The target is a DUF3572 domain-containing protein from Methylobacterium.

Target sequence: MKRKSQSFTRGKAPRGGIPGRAEAEALAGAVFGFVTGDPARLMRFMDHAGLSPASLREAAESPDLLVGLLDHVVSDEELLLACAEAIGEAPERITLAWRRLGPPEPESFGA

Starting binder sequence: SLTEPIREDMKNMMRWLIKLLKENPDSPEALDFAQTYIRESAKVVGKYFKPLRDLVKFIDENPDPSATELAGEIEKQLAAA

Computed backbone of the complex, before any changes:
């Protein structure tokens, strides 16, 4: 069955390759650090996400905080490019890491 | 390696938390924010940066610190990093 999103891999691979699960987790950690290491970036994320100290605690009790922070970065091209430069990675690798760590895919294996 | 950017950014977070706490020594909101953010950062990147894990241990062992006490512990961990 042909994949709907295969167009981004044709003729253009990201520098450093496609991240595996462990590398995607490290990329997500680096993106988290990029945002949280700068109070202005952190405040913009919290404002964008409608977070307060109380709702931050609730979001952090699930993976929603990290997913929300990654979505914030990936959805803002200027921020994504700044993050990529700051951590020394291709912006496409950050996008791929976000996709890899996103919602679980439907079960696809039989016995 | 991605661990070096992570460690540098966490040091930057620790520096601005120190500033926040010292500038707001009587603010329960600032204190709660700093403690929450230390805990959440440790969940995400604690495996890359031991001083952050040690800050969580301090908070667990001292559940009602003053802002001055927390800022002092962050300073201690930053100096050791």
């Amino acid at each position: 069955m042909k994949r709907k999103s295969q167009s981004f891999t044709r003729g253009k691979a990201p520098r450093g390759g496609i991240p595996g699960r462990a590398e995607a987790e490290a990329l997500a950690g680096a993106v988290f650090g990029f945002v949280t290491g700068d109070p202005a970036r952190l405040m913009r994320f919290m404002d964008h996400a409608g977070l307060s100290p109380a709702s931050l605690r609730e979001a952090a009790e699930s993976p929603d905080l990290l997913v929300g922070l990654l979505d914030h970065v990936v959805s803002d091209e200027e921020l994504l490019l700044a993050c990529a430069e700051a951590i020394g990675e291709a912006p496409e690798r950050i996008t791929l890491a976000w996709r890899r760590l996103g919602p679980p895919e439907p079960e696809s294996f039989g016995a | 390696s991605l661990t070096e950017p992570i460690r540098e950014d966490m040091k930057n977070m620790m520096r601005w938390l120190i500033k926040l706490l010292k500038e707001n020594p009587d603010s329960p909101e600032a204190l709660d924010f700093a403690q929450t953010y230390i805990r959440e950062s440790a969940k995400v990147v604690g495996k890359y940066f031991k001083p952050l894990r040690d800050l969580v241990k301090f908070i667990d062992e001292n559940p009602d610190p003053s802002a001055t006490e927390l800022a002092g512990e962050i300073e201690k961990q930053l100096a050791a990093a």

All structures and effects on binding are computed predictions, plausible estimates rather than measurements.

## Trial 1: E8R

E8R is predicted to boost binding over the starting design. Glu8, in binder helix 1, has no stable contact with the target, whereas Arg8 hydrogen-bonds to the backbone of target Ala86. Arginine probably helps because it has both the reach and the donor groups that glutamate lacks. This variant becomes the parent, the design on which further substitutions are made and judged.

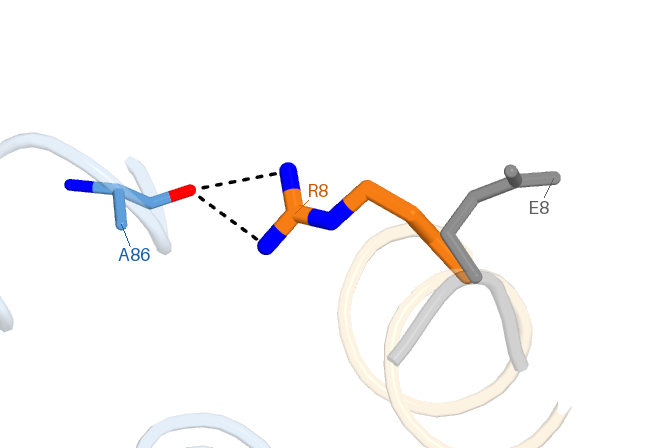
E8R beside target Ala86, with the old side chain in gray, the new one in orange and the target in blue. Dashes in these pictures mark polar contacts in a single prediction; the discussion ignores those that don't recur across predictions.

## Trial 2: I6E

I6E is predicted to diminish binding sharply. In the parent, Ile6 of helix 1 rests against target Gly29 and Ala30; the variant cannot be placed reliably on the target. These small residues offer a nonpolar surface with little to compensate a buried carboxylate, which may explain the loss. Ile6 is retained.

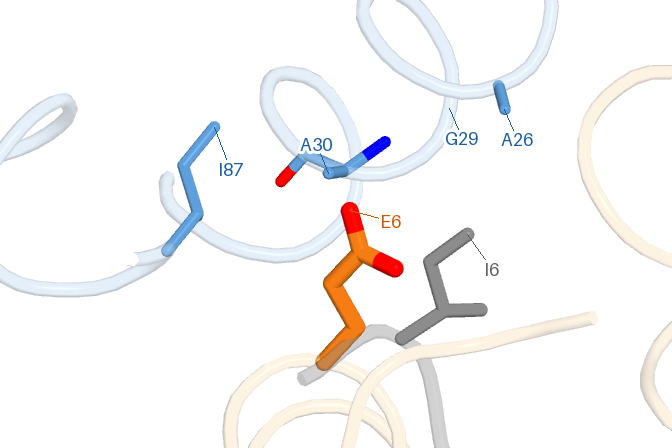
I6E laid onto the parent's pose, with target Ala26, Gly29, Ala30 and Ile87.

## Trial 3: S41M

Predicted binding is greatly diminished by S41M, in helix 2. Both serine and methionine touch target Phe32, but other contacts shift. Binder Tyr37 replaces Trp16 in hydrogen-bonding to the backbone of target Thr36, and binder Asn12 loses target Gly37. The longer side chain may crowd a closely fitting site, and the parent keeps Ser41.

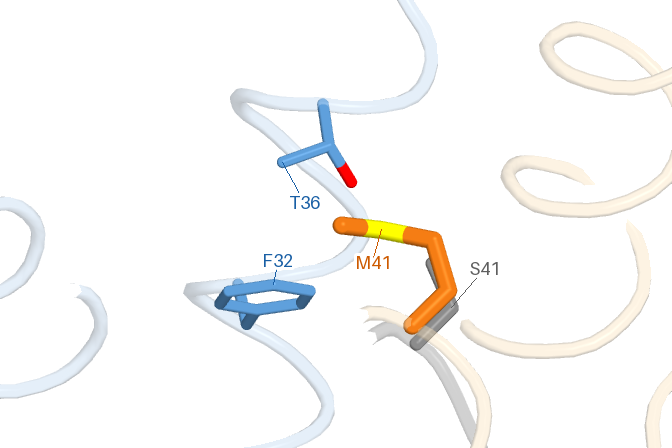
S41M with target Phe32 and Thr36.

## Trial 4: D9Y+D32W

Together, D9Y+D32W are predicted to diminish binding strongly. In helix 1, Tyr9 touches target Gly33 and Phe34 but lacks the hydrogen bond from Asp9 to the Phe34 backbone. In helix 2, Trp32 lies against target Leu56 and Arg57, giving up the salt bridge from Asp32 to Arg57. Contacts around target Thr36 and Gly37 also rearrange. Either lost polar interaction could matter, and neither substitution is kept.

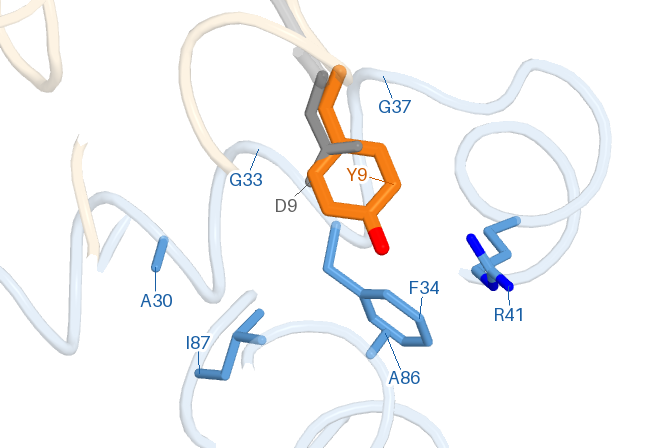
D9Y with target Ala30, Gly33, Phe34, Gly37, Arg41, Ala86 and Ile87.

## Trial 5: V45S

V45S greatly diminishes modelled binding. Val45, in helix 2, covers target Gly29, which serine only grazes. Glycine leaves a shallow hollow on a helix, and a small polar side chain probably fills it poorly. The parent is unchanged.

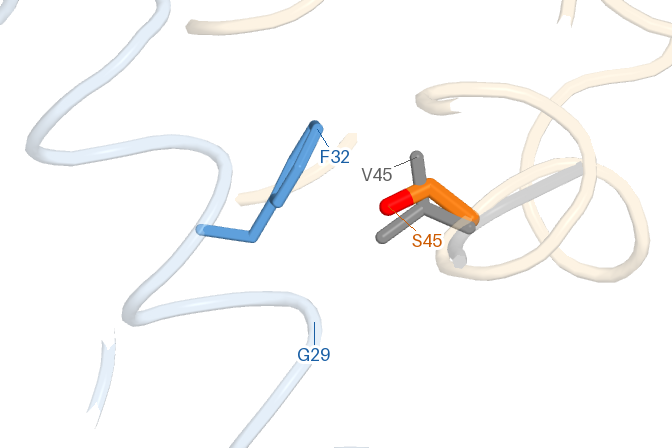
V45S with target Gly29 and Phe32.

## Trial 6: V45T

V45T is predicted to diminish binding, though less than V45S. Threonine has nearly the shape of valine and preserves the contact with target Gly29, but exchanges a methyl group for a hydroxyl. The comparison suggests that both shape and nonpolar character count here. Val45 stays.

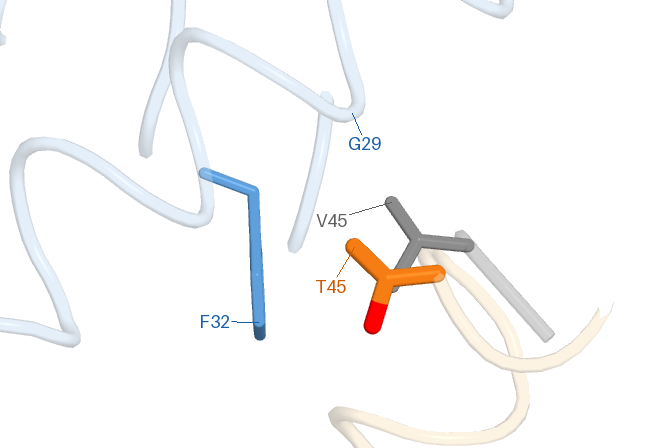
V45T with target Gly29 and Phe32.

## Trial 7: D9T

With D9T, predicted binding diminishes. Thr9 still meets target Gly33, but the hydrogen bond to the backbone of target Phe34 disappears, and binder Leu2 loses contact with target Ile87. This single substitution suggests that the polar interaction of Asp9 matters in its own right, and it is not adopted.

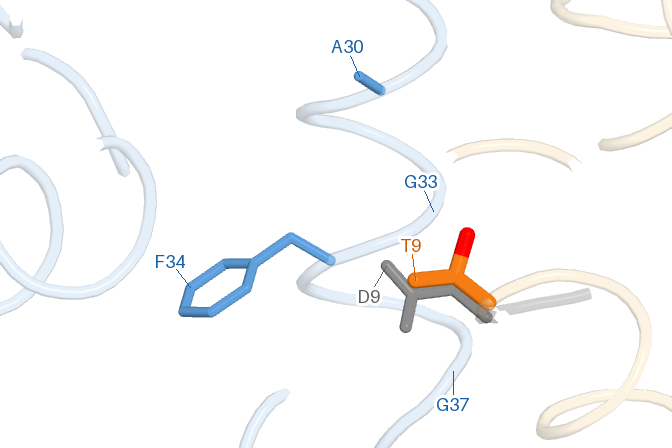
D9T with target Ala30, Gly33, Phe34 and Gly37.

## Trial 8: Y48N

Y48N is expected to diminish binding severely. Tyr48 of helix 2 lies over target Ala26, and with asparagine there the model finds no dependable binding arrangement. A short amide presumably cannot replace the broad surface of the ring. Tyr48 is kept.

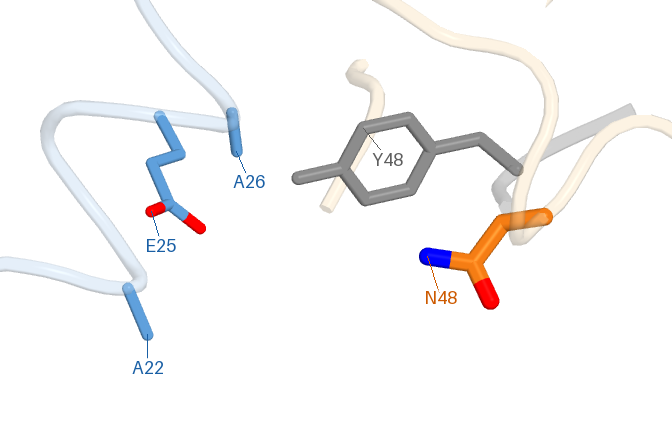
Y48N laid onto the parent's pose, with target Ala22, Glu25 and Ala26.

## Trial 9: R8W

R8W is predicted to diminish binding by a wide margin. The parent's Arg8 hydrogen-bonds to the backbone of target Ala86, and a rigid, bulky indole may be unable to reproduce that reach. The variant's placement is too uncertain for contacts to explain the size of the loss. Arg8 remains.

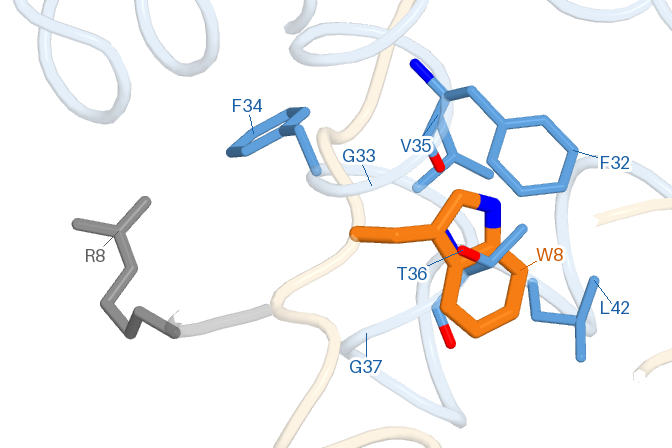
R8W laid onto the parent's pose, with target Phe32 through Gly37 and Leu42.

## Trial 10: D9V+M13N

The pair D9V+M13N sharply diminishes predicted binding. In the parent, Asp9 bonds to the backbone of target Phe34, while Met13, a turn further along helix 1, only brushes target Thr36 and Gly37. The variant yields no trustworthy complex. Valine cannot form a side-chain hydrogen bond, but its effect is not separable from that of Asn13, and both are discarded.

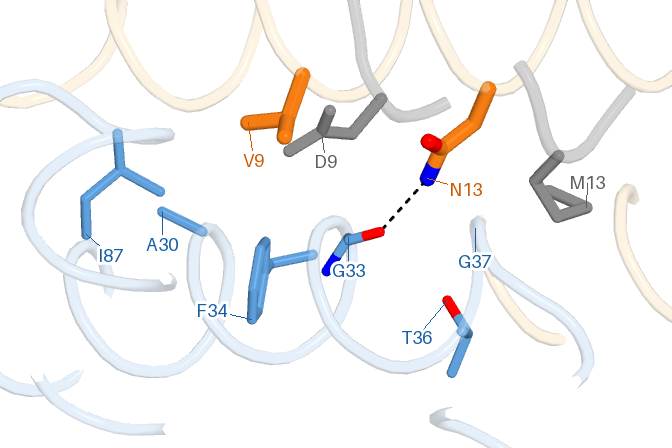
D9V+M13N with target Ala30, Gly33, Phe34, Thr36, Gly37 and Ile87.

## Trial 11: P5W+M10Q

P5W+M10Q, both in helix 1, are predicted to diminish binding greatly. The parent's Pro5 contacts target Ile87 and its Met10 contacts target Phe32, whereas the variant has no well-defined position on the target. Added bulk at the first site or added polarity at the second could be responsible. Neither is carried forward.

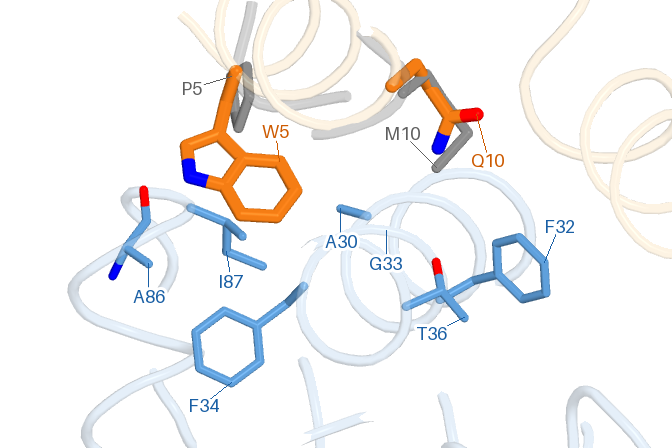
P5W+M10Q with target Ala30, Phe32, Gly33, Phe34, Thr36, Ala86 and Ile87.

## Trial 12: D9H

Modelled binding is much diminished by D9H. The contacts of Asp9 with target Gly33 and Phe34 give way to an uncertain binding mode. Histidine is larger and lacks the negative charge, so it may fit poorly this close to the target backbone. The parent keeps Asp9.

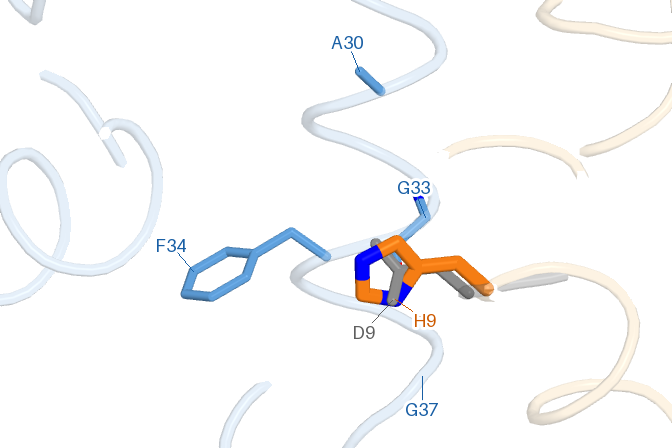
D9H with target Ala30, Gly33, Phe34 and Gly37.

## Trial 13: S41Y

S41Y is predicted to diminish binding heavily. Ser41 sits against target Phe32, and the tyrosine variant cannot be positioned with confidence. Taken with S41M, this suggests that there is little room for a large side chain, whether flexible or aromatic. Ser41 is retained.

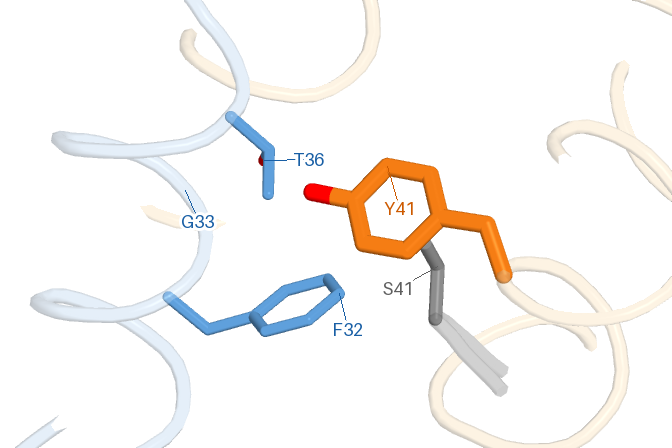
S41Y with target Phe32, Gly33 and Thr36.

## Trial 14: P5V+E40L

P5V+E40L is predicted to boost binding. Val5 keeps the contact that proline makes with target Ile87. In helix 2, Glu40 touches target Ala60, while Leu40 also engages target Phe32 and Leu65. Binder Tyr37 takes over from Trp16 in bonding to the backbone of target Thr36, and binder Asn12 and Trp16 lose contact with target Gly37 and Leu42, respectively.

Replacing a charge with a hydrocarbon in a nonpolar patch is a plausible source of the gain, although neither substitution is tested alone. Both pass into the new parent.

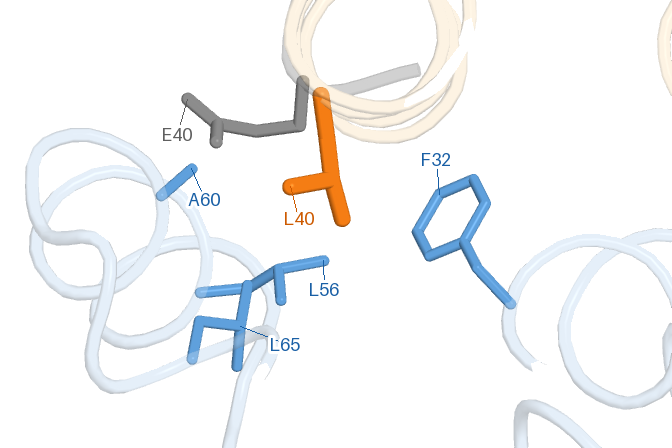
E40L with target Phe32, Leu56, Ala60 and Leu65.

## Trial 15: L40F

L40F boosts predicted binding further. Phe40 keeps the contacts of leucine with target Phe32, Ala60 and Leu65 and extends to Leu66, so the ring probably fills this hydrophobic patch more completely. Binder Met10 and Met13 now meet target Thr36, and Asn12 regains target Gly37, although binder Tyr37 and Lys43 lose hydrogen bonds to the target backbone. This variant becomes the parent.

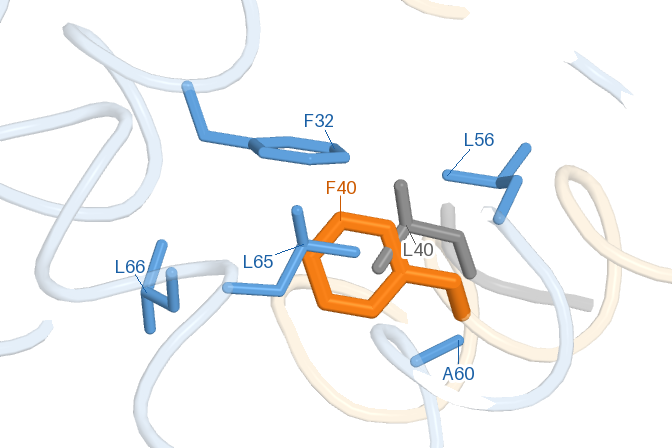
L40F with target Phe32, Leu56, Ala60, Leu65 and Leu66.

## Trial 16: D9N

D9N is predicted to diminish binding. Asn9 stays against target Gly33 but loses the hydrogen bond to the Phe34 backbone. Binder Met10 and Met13 also part from target Thr36, and binder Tyr37 from target Phe32. Since asparagine is about the size of aspartate, the carboxylate itself appears to matter. Asp9 stays.

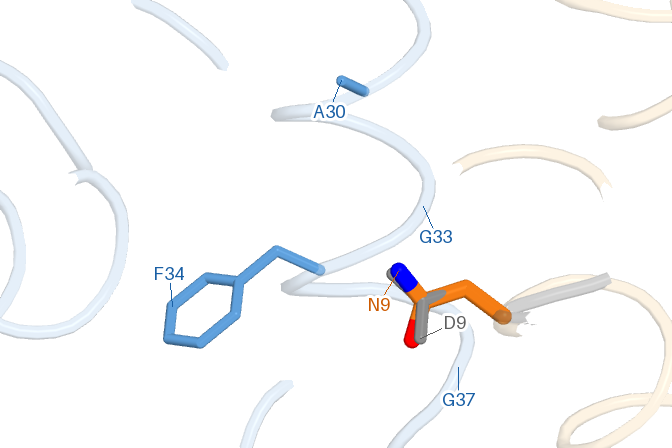
D9N with target Ala30, Gly33, Phe34 and Gly37.

## Trial 17: V45L

Computed binding diminishes with V45L. Leucine touches target Gly29 and Phe32, as valine does in this parent, but binder Asn12, Met13 and Tyr37 lose contacts with target Gly37, Thr36 and Phe32, respectively. The longer side chain may hold the surfaces slightly apart. Val45 is kept.

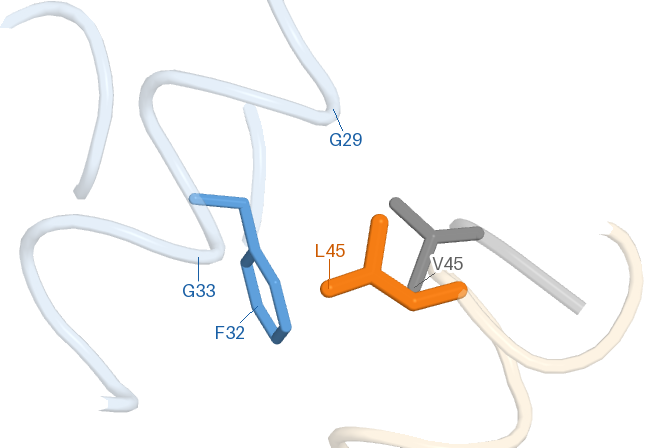
V45L with target Gly29, Phe32 and Gly33.

## Trial 18: N12W

N12W, in helix 1, is expected to diminish binding. Asn12 rests on target Gly37, which tryptophan hardly reaches despite its size. Binder Met10 and Met13 lose target Thr36, and binder Tyr37 loses target Phe32. The ring seems to disturb the fit without adding useful contact, and the parent stands.

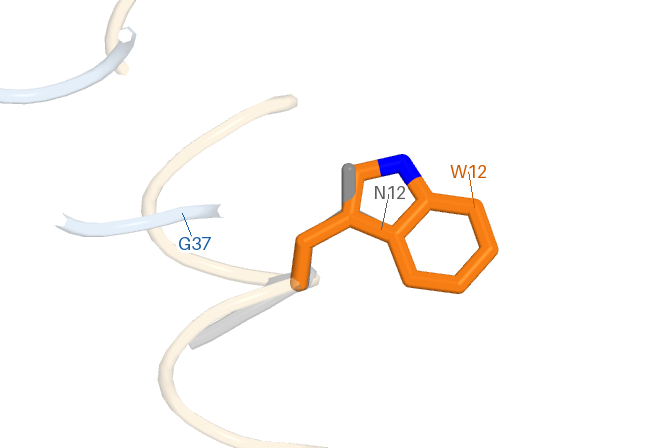
N12W with target Gly37.

## Trial 19: L2A

L2A is predicted to diminish binding. At the start of helix 1, Leu2 spans target Ala26, Leu27 and Glu89; alanine no longer reaches Glu89. The same contacts of binder Met10, Met13 and Tyr37 are lost as with N12W. Leucine's length probably helps to seat this end of the helix, and Leu2 is retained.

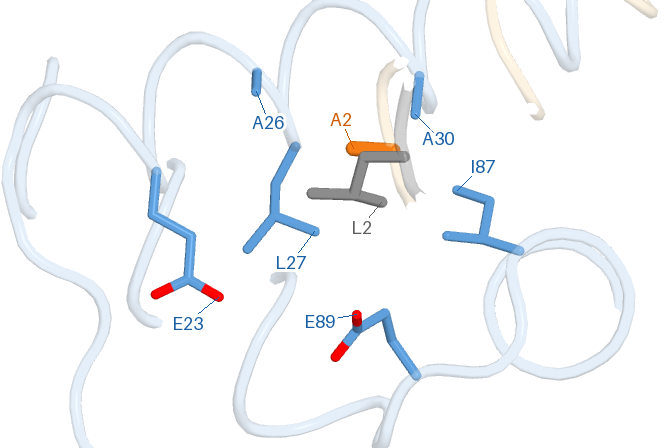
L2A with target Glu23, Ala26, Leu27, Ala30, Ile87 and Glu89.

## Final design and target preferences

The best design is that of trial 15, which carries P5V+E8R+E40F relative to the start. Together these substitutions are predicted to boost binding greatly.

Final binder sequence: SLTEVIRRDMKNMMRWLIKLLKENPDSPEALDFAQTYIRFSAKVVGKYFKPLRDLVKFIDENPDPSATELAGEIEKQLAAA

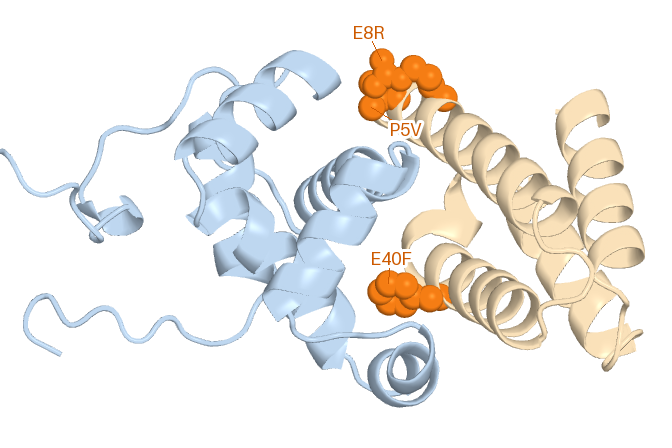
The final complex, with the target in pale blue, the binder in pale orange and the side chains that differ from the start as orange spheres.

The predictions favor a binder that covers the target's nonpolar helical surface with side chains of closely matched size. Binder position 40 prefers a large hydrophobic residue against target Phe32, Ala60, Leu65 and Leu66, with phenylalanine ahead of leucine. Its neighbor at 41 does best as the small serine, and position 45 favors compact, nonpolar valine over target Gly29. Binder Leu2, Ile6 and Tyr48 supply aliphatic or aromatic cover for the stretch from target Ala26 to Ala30.

Among polar contacts, the predictions favor binder Arg8 and Asp9, which hydrogen-bond to the target backbone at Ala86 and Phe34. The final model also has binder Val5 against target Ile87, Asp32 in a salt bridge with target Arg57, and aromatic contacts from binder Trp16, Phe33 and Tyr37, although no trial isolates their contributions.

The changes to avoid in the binder, on these predictions, are a negative charge at position 6, bulk at 41, tryptophan at 8 or 12, a polar or longer residue at 45, shorter side chains at 2 or 48, and replacement of Asp9.